Student: A tyrosine sits in a loop at the edge of this site, beside a helical surface of leucine and alanines. The target is a bacterial protein of the nuclear transport factor 2 family, and the binder is a 66-residue minibinder.

Target sequence: MQATNERSDHLVALSHRLSVLEAEAAARRVMSRYMSLCDVPAPADADAYELEALFAHDAVWEGVGGLYASSFGKHIGPLAIGAFLRSYLPPSAHFRRNVHFLTSESLDAQPARVNGHWIMQQVSTYADGGSEWISARLAVVLVRHSDGRWLIREFRTERLASLPLAAQEAA

Starting binder: PPSDEPSPPFAAVLRRYARAVRSGKISKSDIRERARSYYDDNGKLDLDPDDPDHRLLGEFVAEVLD

Predicted starting complex, target first:
Amino acid sequence: MQATNERSDHLVALSHRLSVLEAEAAARRVMSRYMSLCDVPAPADADAYELEALFAHDAVWEGVGGLYASSFGKHIGPLAIGAFLRSYLPPSAHFRRNVHFLTSESLDAQPARVNGHWIMQQVSTYADGGSEWISARLAVVLVRHSDGRWLIREFRTERLASLPLAAQEAA
Amino acid sequence: PPSDEPSPPFAAVLRRYARAVRSGKISKSDIRERARSYYDDNGKLDLDPDDPDHRLLGEFVAEVLD
């Protein structure tokens, strides 16, 4: 009786550990995909409807800190978030190129929720020929939907640093 | 200047989704899920009539999702 209960407790504990690792992996997949969908140019396999599908219905996307709070503002729900993000993507000419790198990952995961932090690096080239290297701090909450998909519920970005890069000569 | 018109990016998103539903590239239920925050707990649209983006969303729901 007691030995059987201890074995069941071990299986429950192992199942919980597995679900936490799966949550971490899912959070990484969603965040990596989000970043590539925001790249200019986007990956060749990018789906025109996929960006909004990454967000929970009540998601908040928000710039925080001095610059990003005013320049990006706050957007609620996948349609408004998609509209905002896509305003920086082709056919918009804002970026000539924009490349994102997720670094310094820190995850606090539970079976249905992940609190994640990253330092995001970004190399941007603008239509006017200017280029810069940007660092931003990301604070992100991801949740598991009842259908098993993992979705961004909160996304906050704070600009940490910017370094102008020398202009490249046209080839 | 300030406008009663919907924001161009929001209008573009809704036009893209209208085309996608008509062509069968995305289901109406998937779009309703992405718009769910605009509905109350009874499943009824709860839109701000003073927000031009909300007015456009209301038209989209009536004409595309009905």

How do they meet?

Tutor: Every structure and binding effect we discuss is computed, not measured. That tyrosine is the target's Y49, surrounded by the binder's R16, Y17, A20, K25 and I26. The binder's first helix also covers target L79, A80, A83 and S87, and its Y17 hydrogen-bonds to target E52. From the second helix, R34 hydrogen-bonds to the backbone of target Y49, and R36 to target H57. We compare each design with the parent, the best design so far.

Student: True or false: V13L in the binder is predicted to bind less tightly than the parent.

Tutor: False; the prediction is tighter binding. Valine in the first helix reaches only target A83, while leucine also reaches L79. The extra carbon probably fills out this hydrophobic contact. V13L becomes the parent.

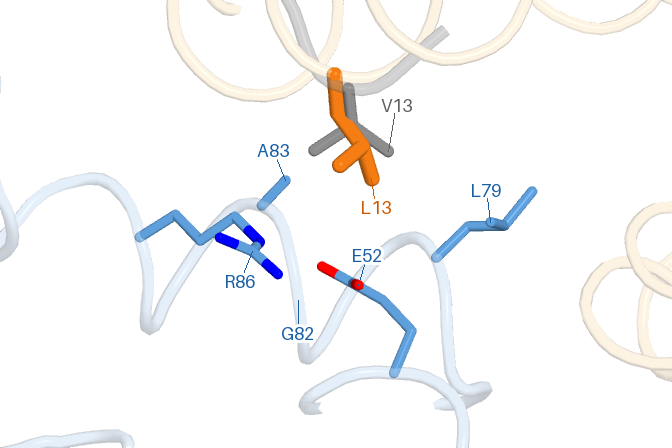
V13L near target L79 and A83, with the old side chain gray, the new one orange and target residues blue, as in all the close-ups. Only one of the repeated predictions is pictured each time, with dashes for its possible hydrogen bonds; the discussion ignores those that don't recur across predictions.

Student: Does K44R reduce the predicted affinity?

Tutor: No, it leaves it about the same. Neither side chain at this binder loop position makes lasting contact with the target, and the charge is unchanged. The parent keeps K44.

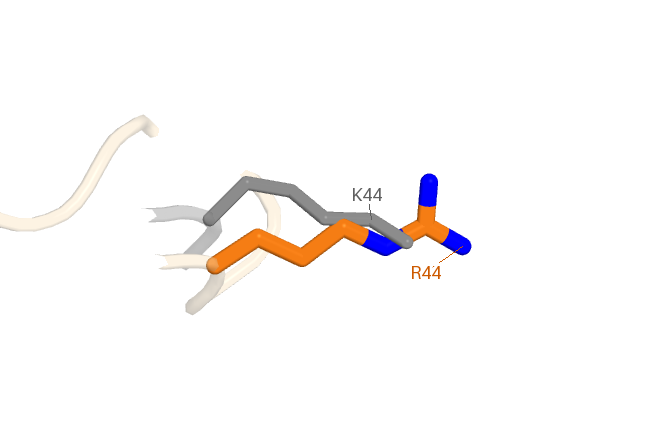
K44R, with no target residue near enough to draw.

Student: Is A35M, in the second helix, likely to harm binding?

Tutor: Yes, it is likely harmful. Methionine only grazes target L79, as alanine does. Binder E33 gains a hydrogen bond to target H145, but binder R34 loses contact with L79. The larger residue may disturb how the helix sits. A35 stays.

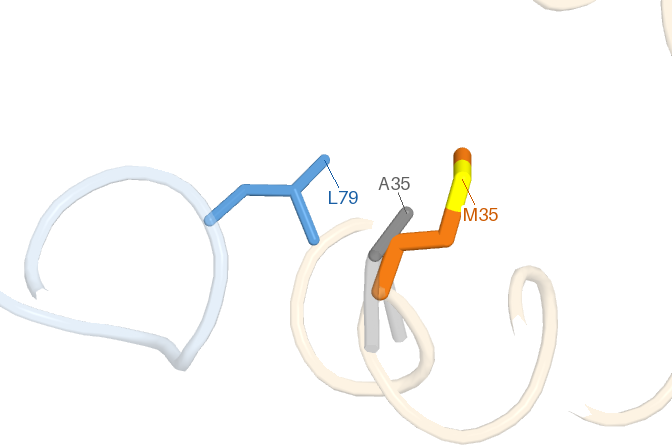
A35M beside target L79.

Student: True or false: L13K with Y17M weakens binding in the model.

Tutor: True, and greatly; no reliable bound arrangement emerges. Lysine puts a charge where leucine meets target L79 and A83. Methionine gives up the ring that lies against target Y49 and L79, and the hydroxyl that can bond to E52. Either could be responsible, and both are dropped.

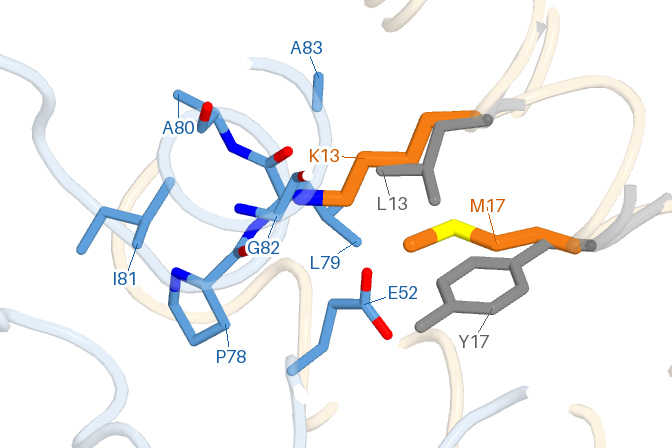
L13K and Y17M laid onto the parent's pose, near target E52, L79 and A83.

Student: Does L13R with A35E lower the computed affinity?

Tutor: Yes, sharply, and again the binder's placement is uncertain. Both mutations bring charge to the nonpolar area around target L79, where shedding water would be costly. That is a plausible cause, though I cannot divide the blame. The parent stands.

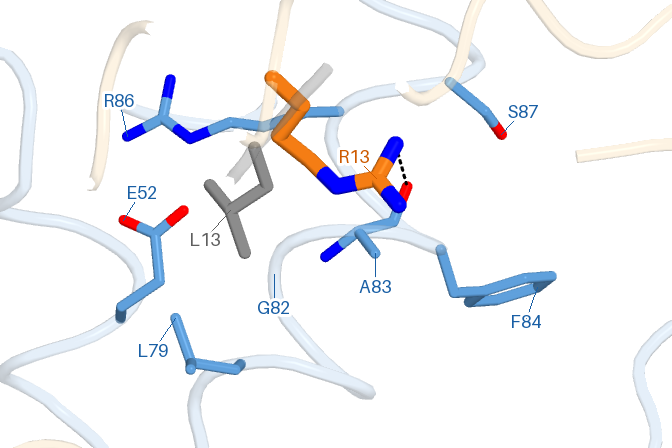
L13R near target E52, L79, A83 and R86.

Student: Is A35I expected to be harmful?

Tutor: Yes, very. Isoleucine makes fuller contact with target L79, and binder L13 now touches target E52, but binder R34 loses L79, just as with methionine. I infer that position 35 has little room and that bulk displaces its neighbors. Alanine remains.

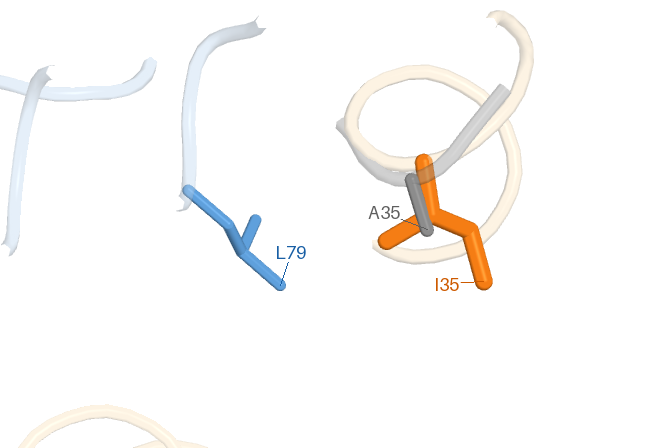
A35I beside target L79.

Student: True or false: L14V with Y17N is predicted to bind more weakly.

Tutor: True, by a wide margin, and the model cannot place it with confidence. Binder L14 only brushes target L79, whereas Y17 bridges Y49, E52 and L79, a span asparagine is too short to cover. Losing the tyrosine is my suspicion, but valine also suits helices less well than leucine. Neither is kept.

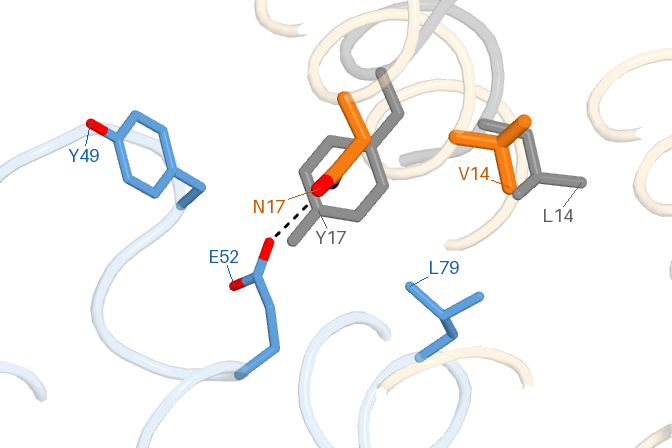
L14V and Y17N near target Y49, E52 and L79.

Student: Does P9M with E33S reduce the modelled affinity?

Tutor: Yes, heavily. Methionine retains proline's contacts with target A83 and S87 and adds R86. Serine keeps a faint touch on target H57 but loses the one on H145. Those changes hardly explain the drop, although proline's rigidity may help shape the start of the first helix. We keep the parent.

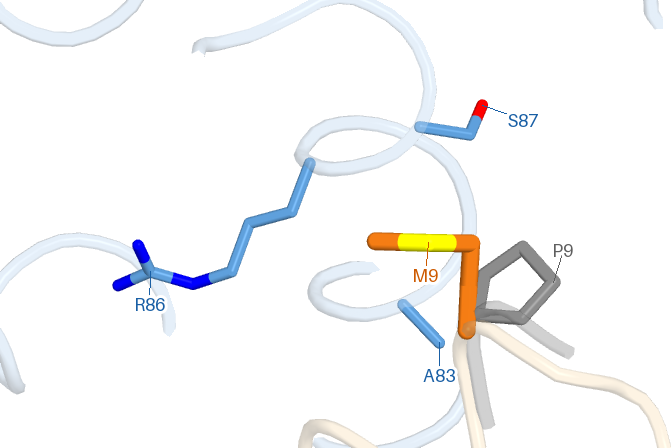
P9M near target A83, R86 and S87.

Student: Is K25R likely to hurt binding?

Tutor: No, it is likely neutral. Lysine in the binder's loop rests against target Y49, and arginine touches it more lightly. Both are long and positive, so they may be largely interchangeable here. The parent is unchanged.

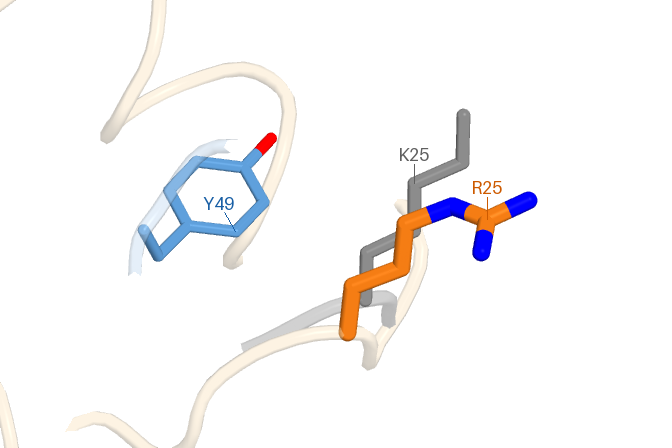
K25R beside target Y49.

Student: True or false: I26L with E33D loosens predicted binding.

Tutor: False; it comes out roughly equal. Leucine meets target Y49 more fully than isoleucine, and binder Y38 settles against target L79. Aspartate still skims target H57 but no longer H145. These conservative changes bring no net gain and are not carried forward.

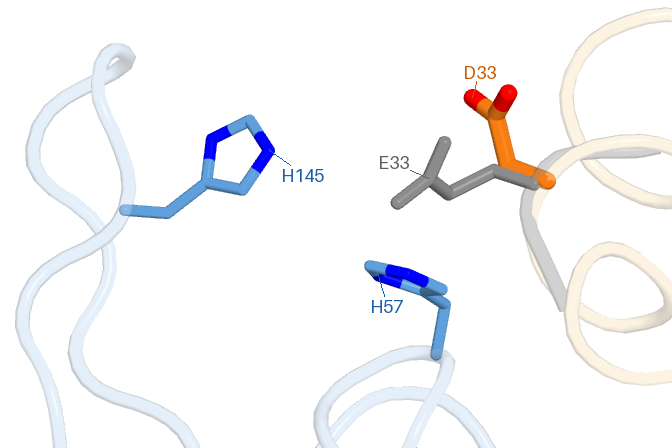
E33D near target H57 and H145.

Student: Does K25R with I26V reduce the expected affinity?

Tutor: No, it stays about level. Arginine lies against target Y49 as lysine does, and valine makes firmer contact with it than isoleucine. Position 26 seems to tolerate several aliphatic side chains. The parent stays.

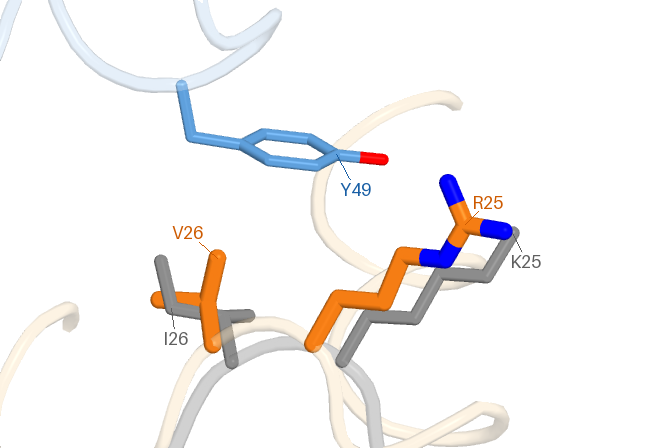
K25R and I26V beside target Y49.

Student: Is R36K with Y38R likely to be harmful?

Tutor: Yes, strongly so in the prediction. Lysine still touches target H57 but lacks arginine's hydrogen bond. At position 38, tyrosine's light contacts with target I76, L79 and A80 vanish, and a charge would suit that nonpolar patch poorly. Either loss could matter; both mutations are discarded.

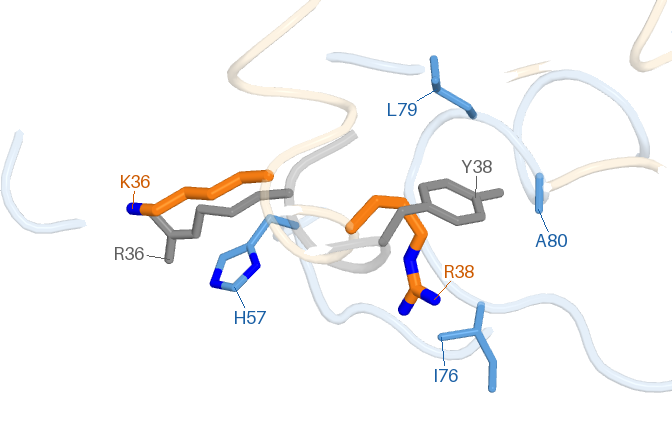
R36K and Y38R near target H57, I76, L79 and A80.

Student: True or false: Y38F has lower computed affinity than the parent.

Tutor: True, far lower. Only a hydroxyl is removed, yet the ring no longer stays in touch with target I76, L79 or A80. The contacts are too light to explain the size of the loss. Perhaps the hydroxyl helps position the ring or support the binder's fold. Y38 stays.

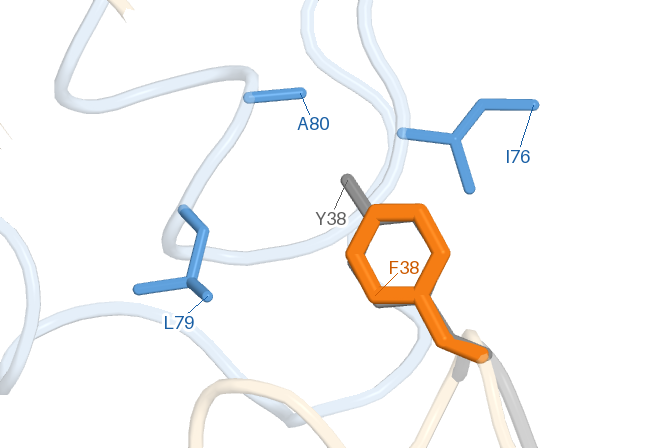
Y38F near target I76, L79 and A80.

Student: Does R16L with K25R reduce the predicted affinity?

Tutor: No, it raises it. Binder R16 hydrogen-bonds to the backbone of target A48 but sits close to the like charge of target R86. Leucine gives up that bond and removes the repulsion while still touching Y49, as R25 does too. Binder L13 now reaches R86, and binder R34 loses L79 but gains a salt bridge with target E52. Since K25R alone is neutral, R16L probably drives the gain, perhaps by relieving the repulsion. Both enter the parent.

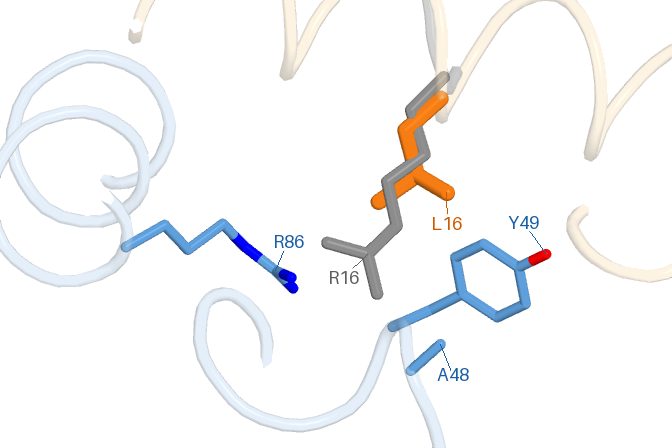
R16L near target A48, Y49 and R86.

Student: Is P9W with F10I likely to damage binding?

Tutor: Yes, a large loss is predicted. Tryptophan adds target R86 and S92 to proline's contacts, isoleucine still meets L79 and A83, and binder L13 picks up E52. The contacts offer no clear cause, though isoleucine may cover that surface less well than phenylalanine. As with P9M, wider reach comes without benefit. The parent is retained.

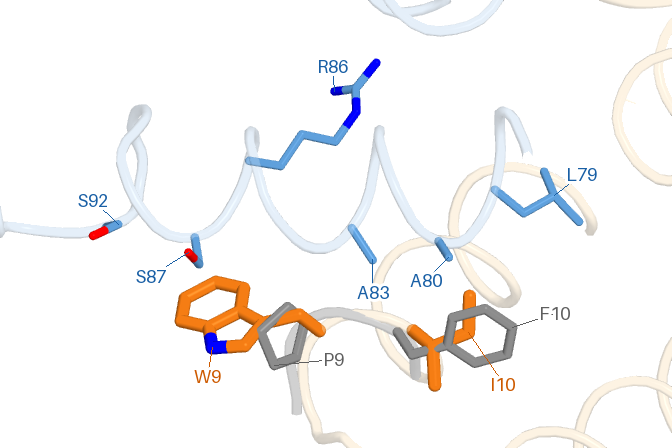
P9W and F10I near target L79, A83, R86, S87 and S92.

Student: True or false: R19E with S37I is modelled as binding less tightly.

Tutor: False; it is modelled as tighter. Position 19 has no stable target contact before or after. Serine at 37 only skims target H57 and G77, while isoleucine rests against D58. Isoleucine may bury more surface, and glutamate may improve the overall charge balance, but neither is tested alone. Both join the parent.

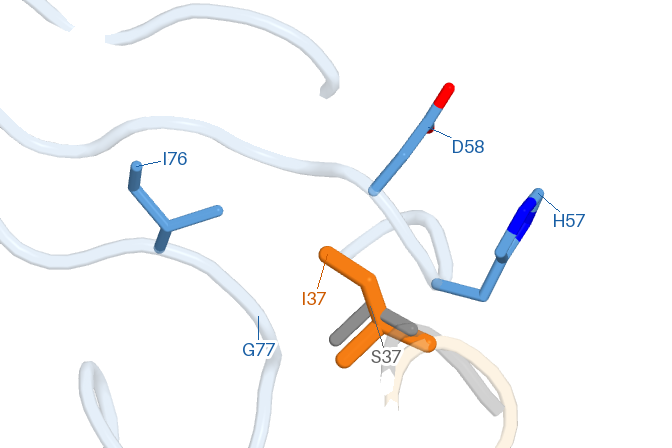
S37I near target H57, D58, I76 and G77.

Student: Does R25M with Y38W lower the expected affinity?

Tutor: Yes, drastically, leaving no trustworthy model of the complex. In this parent, R25 hydrogen-bonds to target Y49 and Y38 lies against target L79. Methionine cannot replace that bond, and tryptophan may be too bulky. Given Y38F, position 38 is suspect, but the effects are not separated. Neither is adopted.

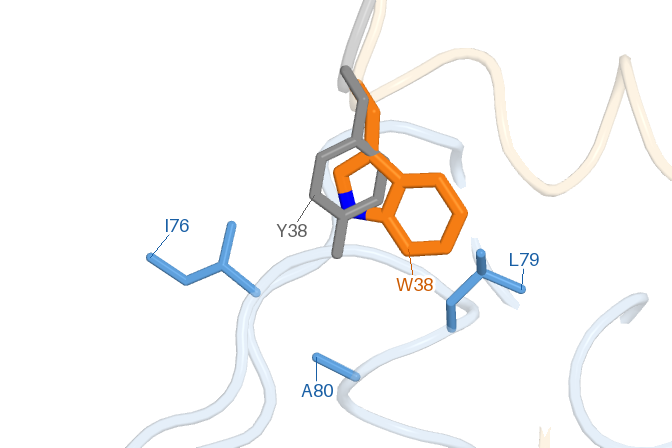
Y38W laid onto the parent's pose, near target I76, L79 and A80.

Student: Is L13M with E33A likely to be harmful?

Tutor: Yes, likely harmful. Methionine keeps target L79 and A83, adds E52 and G82, and loses R86. Alanine loses the light touch on target H145. Binder R34 regains L79, while I37 leaves target D58. The interface may shift to a poorer fit, through either mutation. We stay with the parent.

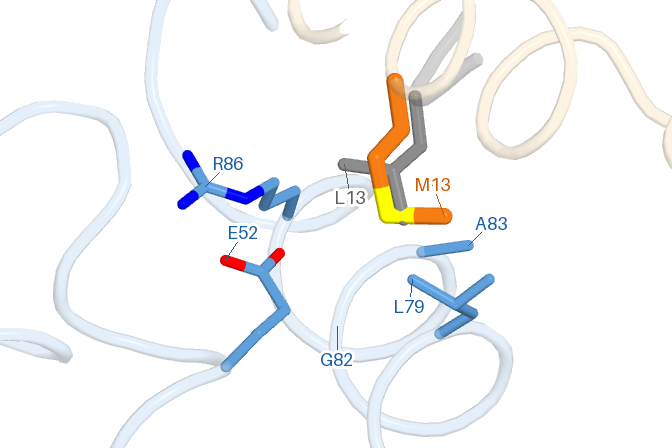
L13M near target E52, L79, G82, A83 and R86.

Student: True or false: I37K weakens predicted binding.

Tutor: True, severely. Lysine might seem a natural partner for target D58, but it leaves that residue and lies against the nonpolar I76. Binder L13 also loses target R86, and R34 loses its salt bridge with E52. A poorly placed charge may unsettle the wider interface. I37 stays.

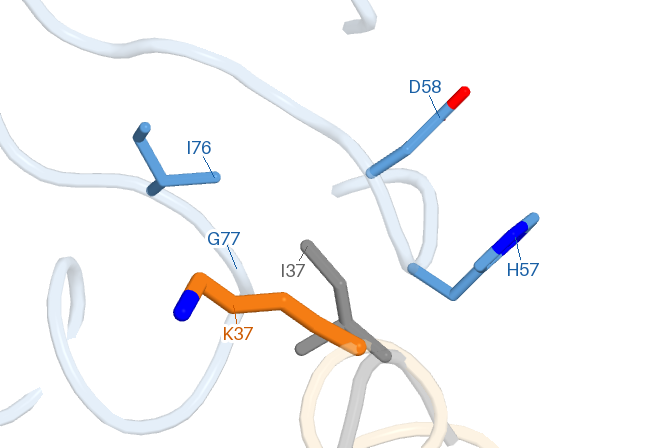
I37K near target H57, D58, I76 and G77.

Student: Which design is best overall?

Tutor: The one carrying V13L, R16L, R19E, K25R and S37I. It is predicted to bind far better than the starting binder, with a confidently modelled interface.

Final sequence: PPSDEPSPPFAALLRLYAEAVRSGRISKSDIRERARIYYDDNGKLDLDPDDPDHRLLGEFVAEVLD

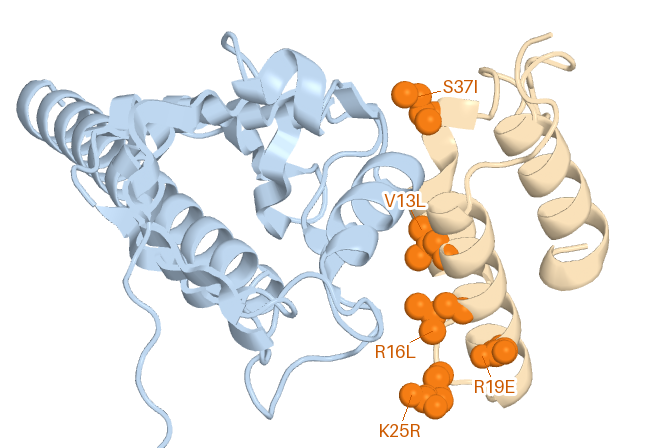
The final complex, with the target pale blue, the binder pale orange and side chains that differ from the start as orange spheres.

Student: What does this target want from a binder?

Tutor: The predictions favor nonpolar cover for target L79, A80 and A83, supplied by binder P9, F10 and L13, with leucine preferred over valine at 13. Around target Y49 they favor tyrosine at 17, which also hydrogen-bonds to E52, uncharged leucine at 16, and A20. Lysine or arginine serves at 25, and position 26 is tolerant.

On the second helix, the favored design has R34 bonding to the Y49 backbone and E52, R36 bonding to H57, and isoleucine at 37 against D58. Small alanine at 35 and tyrosine at 38 fare best near L79.

The predictions argue against bulk at 35, phenylalanine at 38, lysine at 37 and, probably, a positive charge beside target R86. Charge at 13 and replacements of P9 or Y17 also look risky, though that evidence comes only from paired mutations.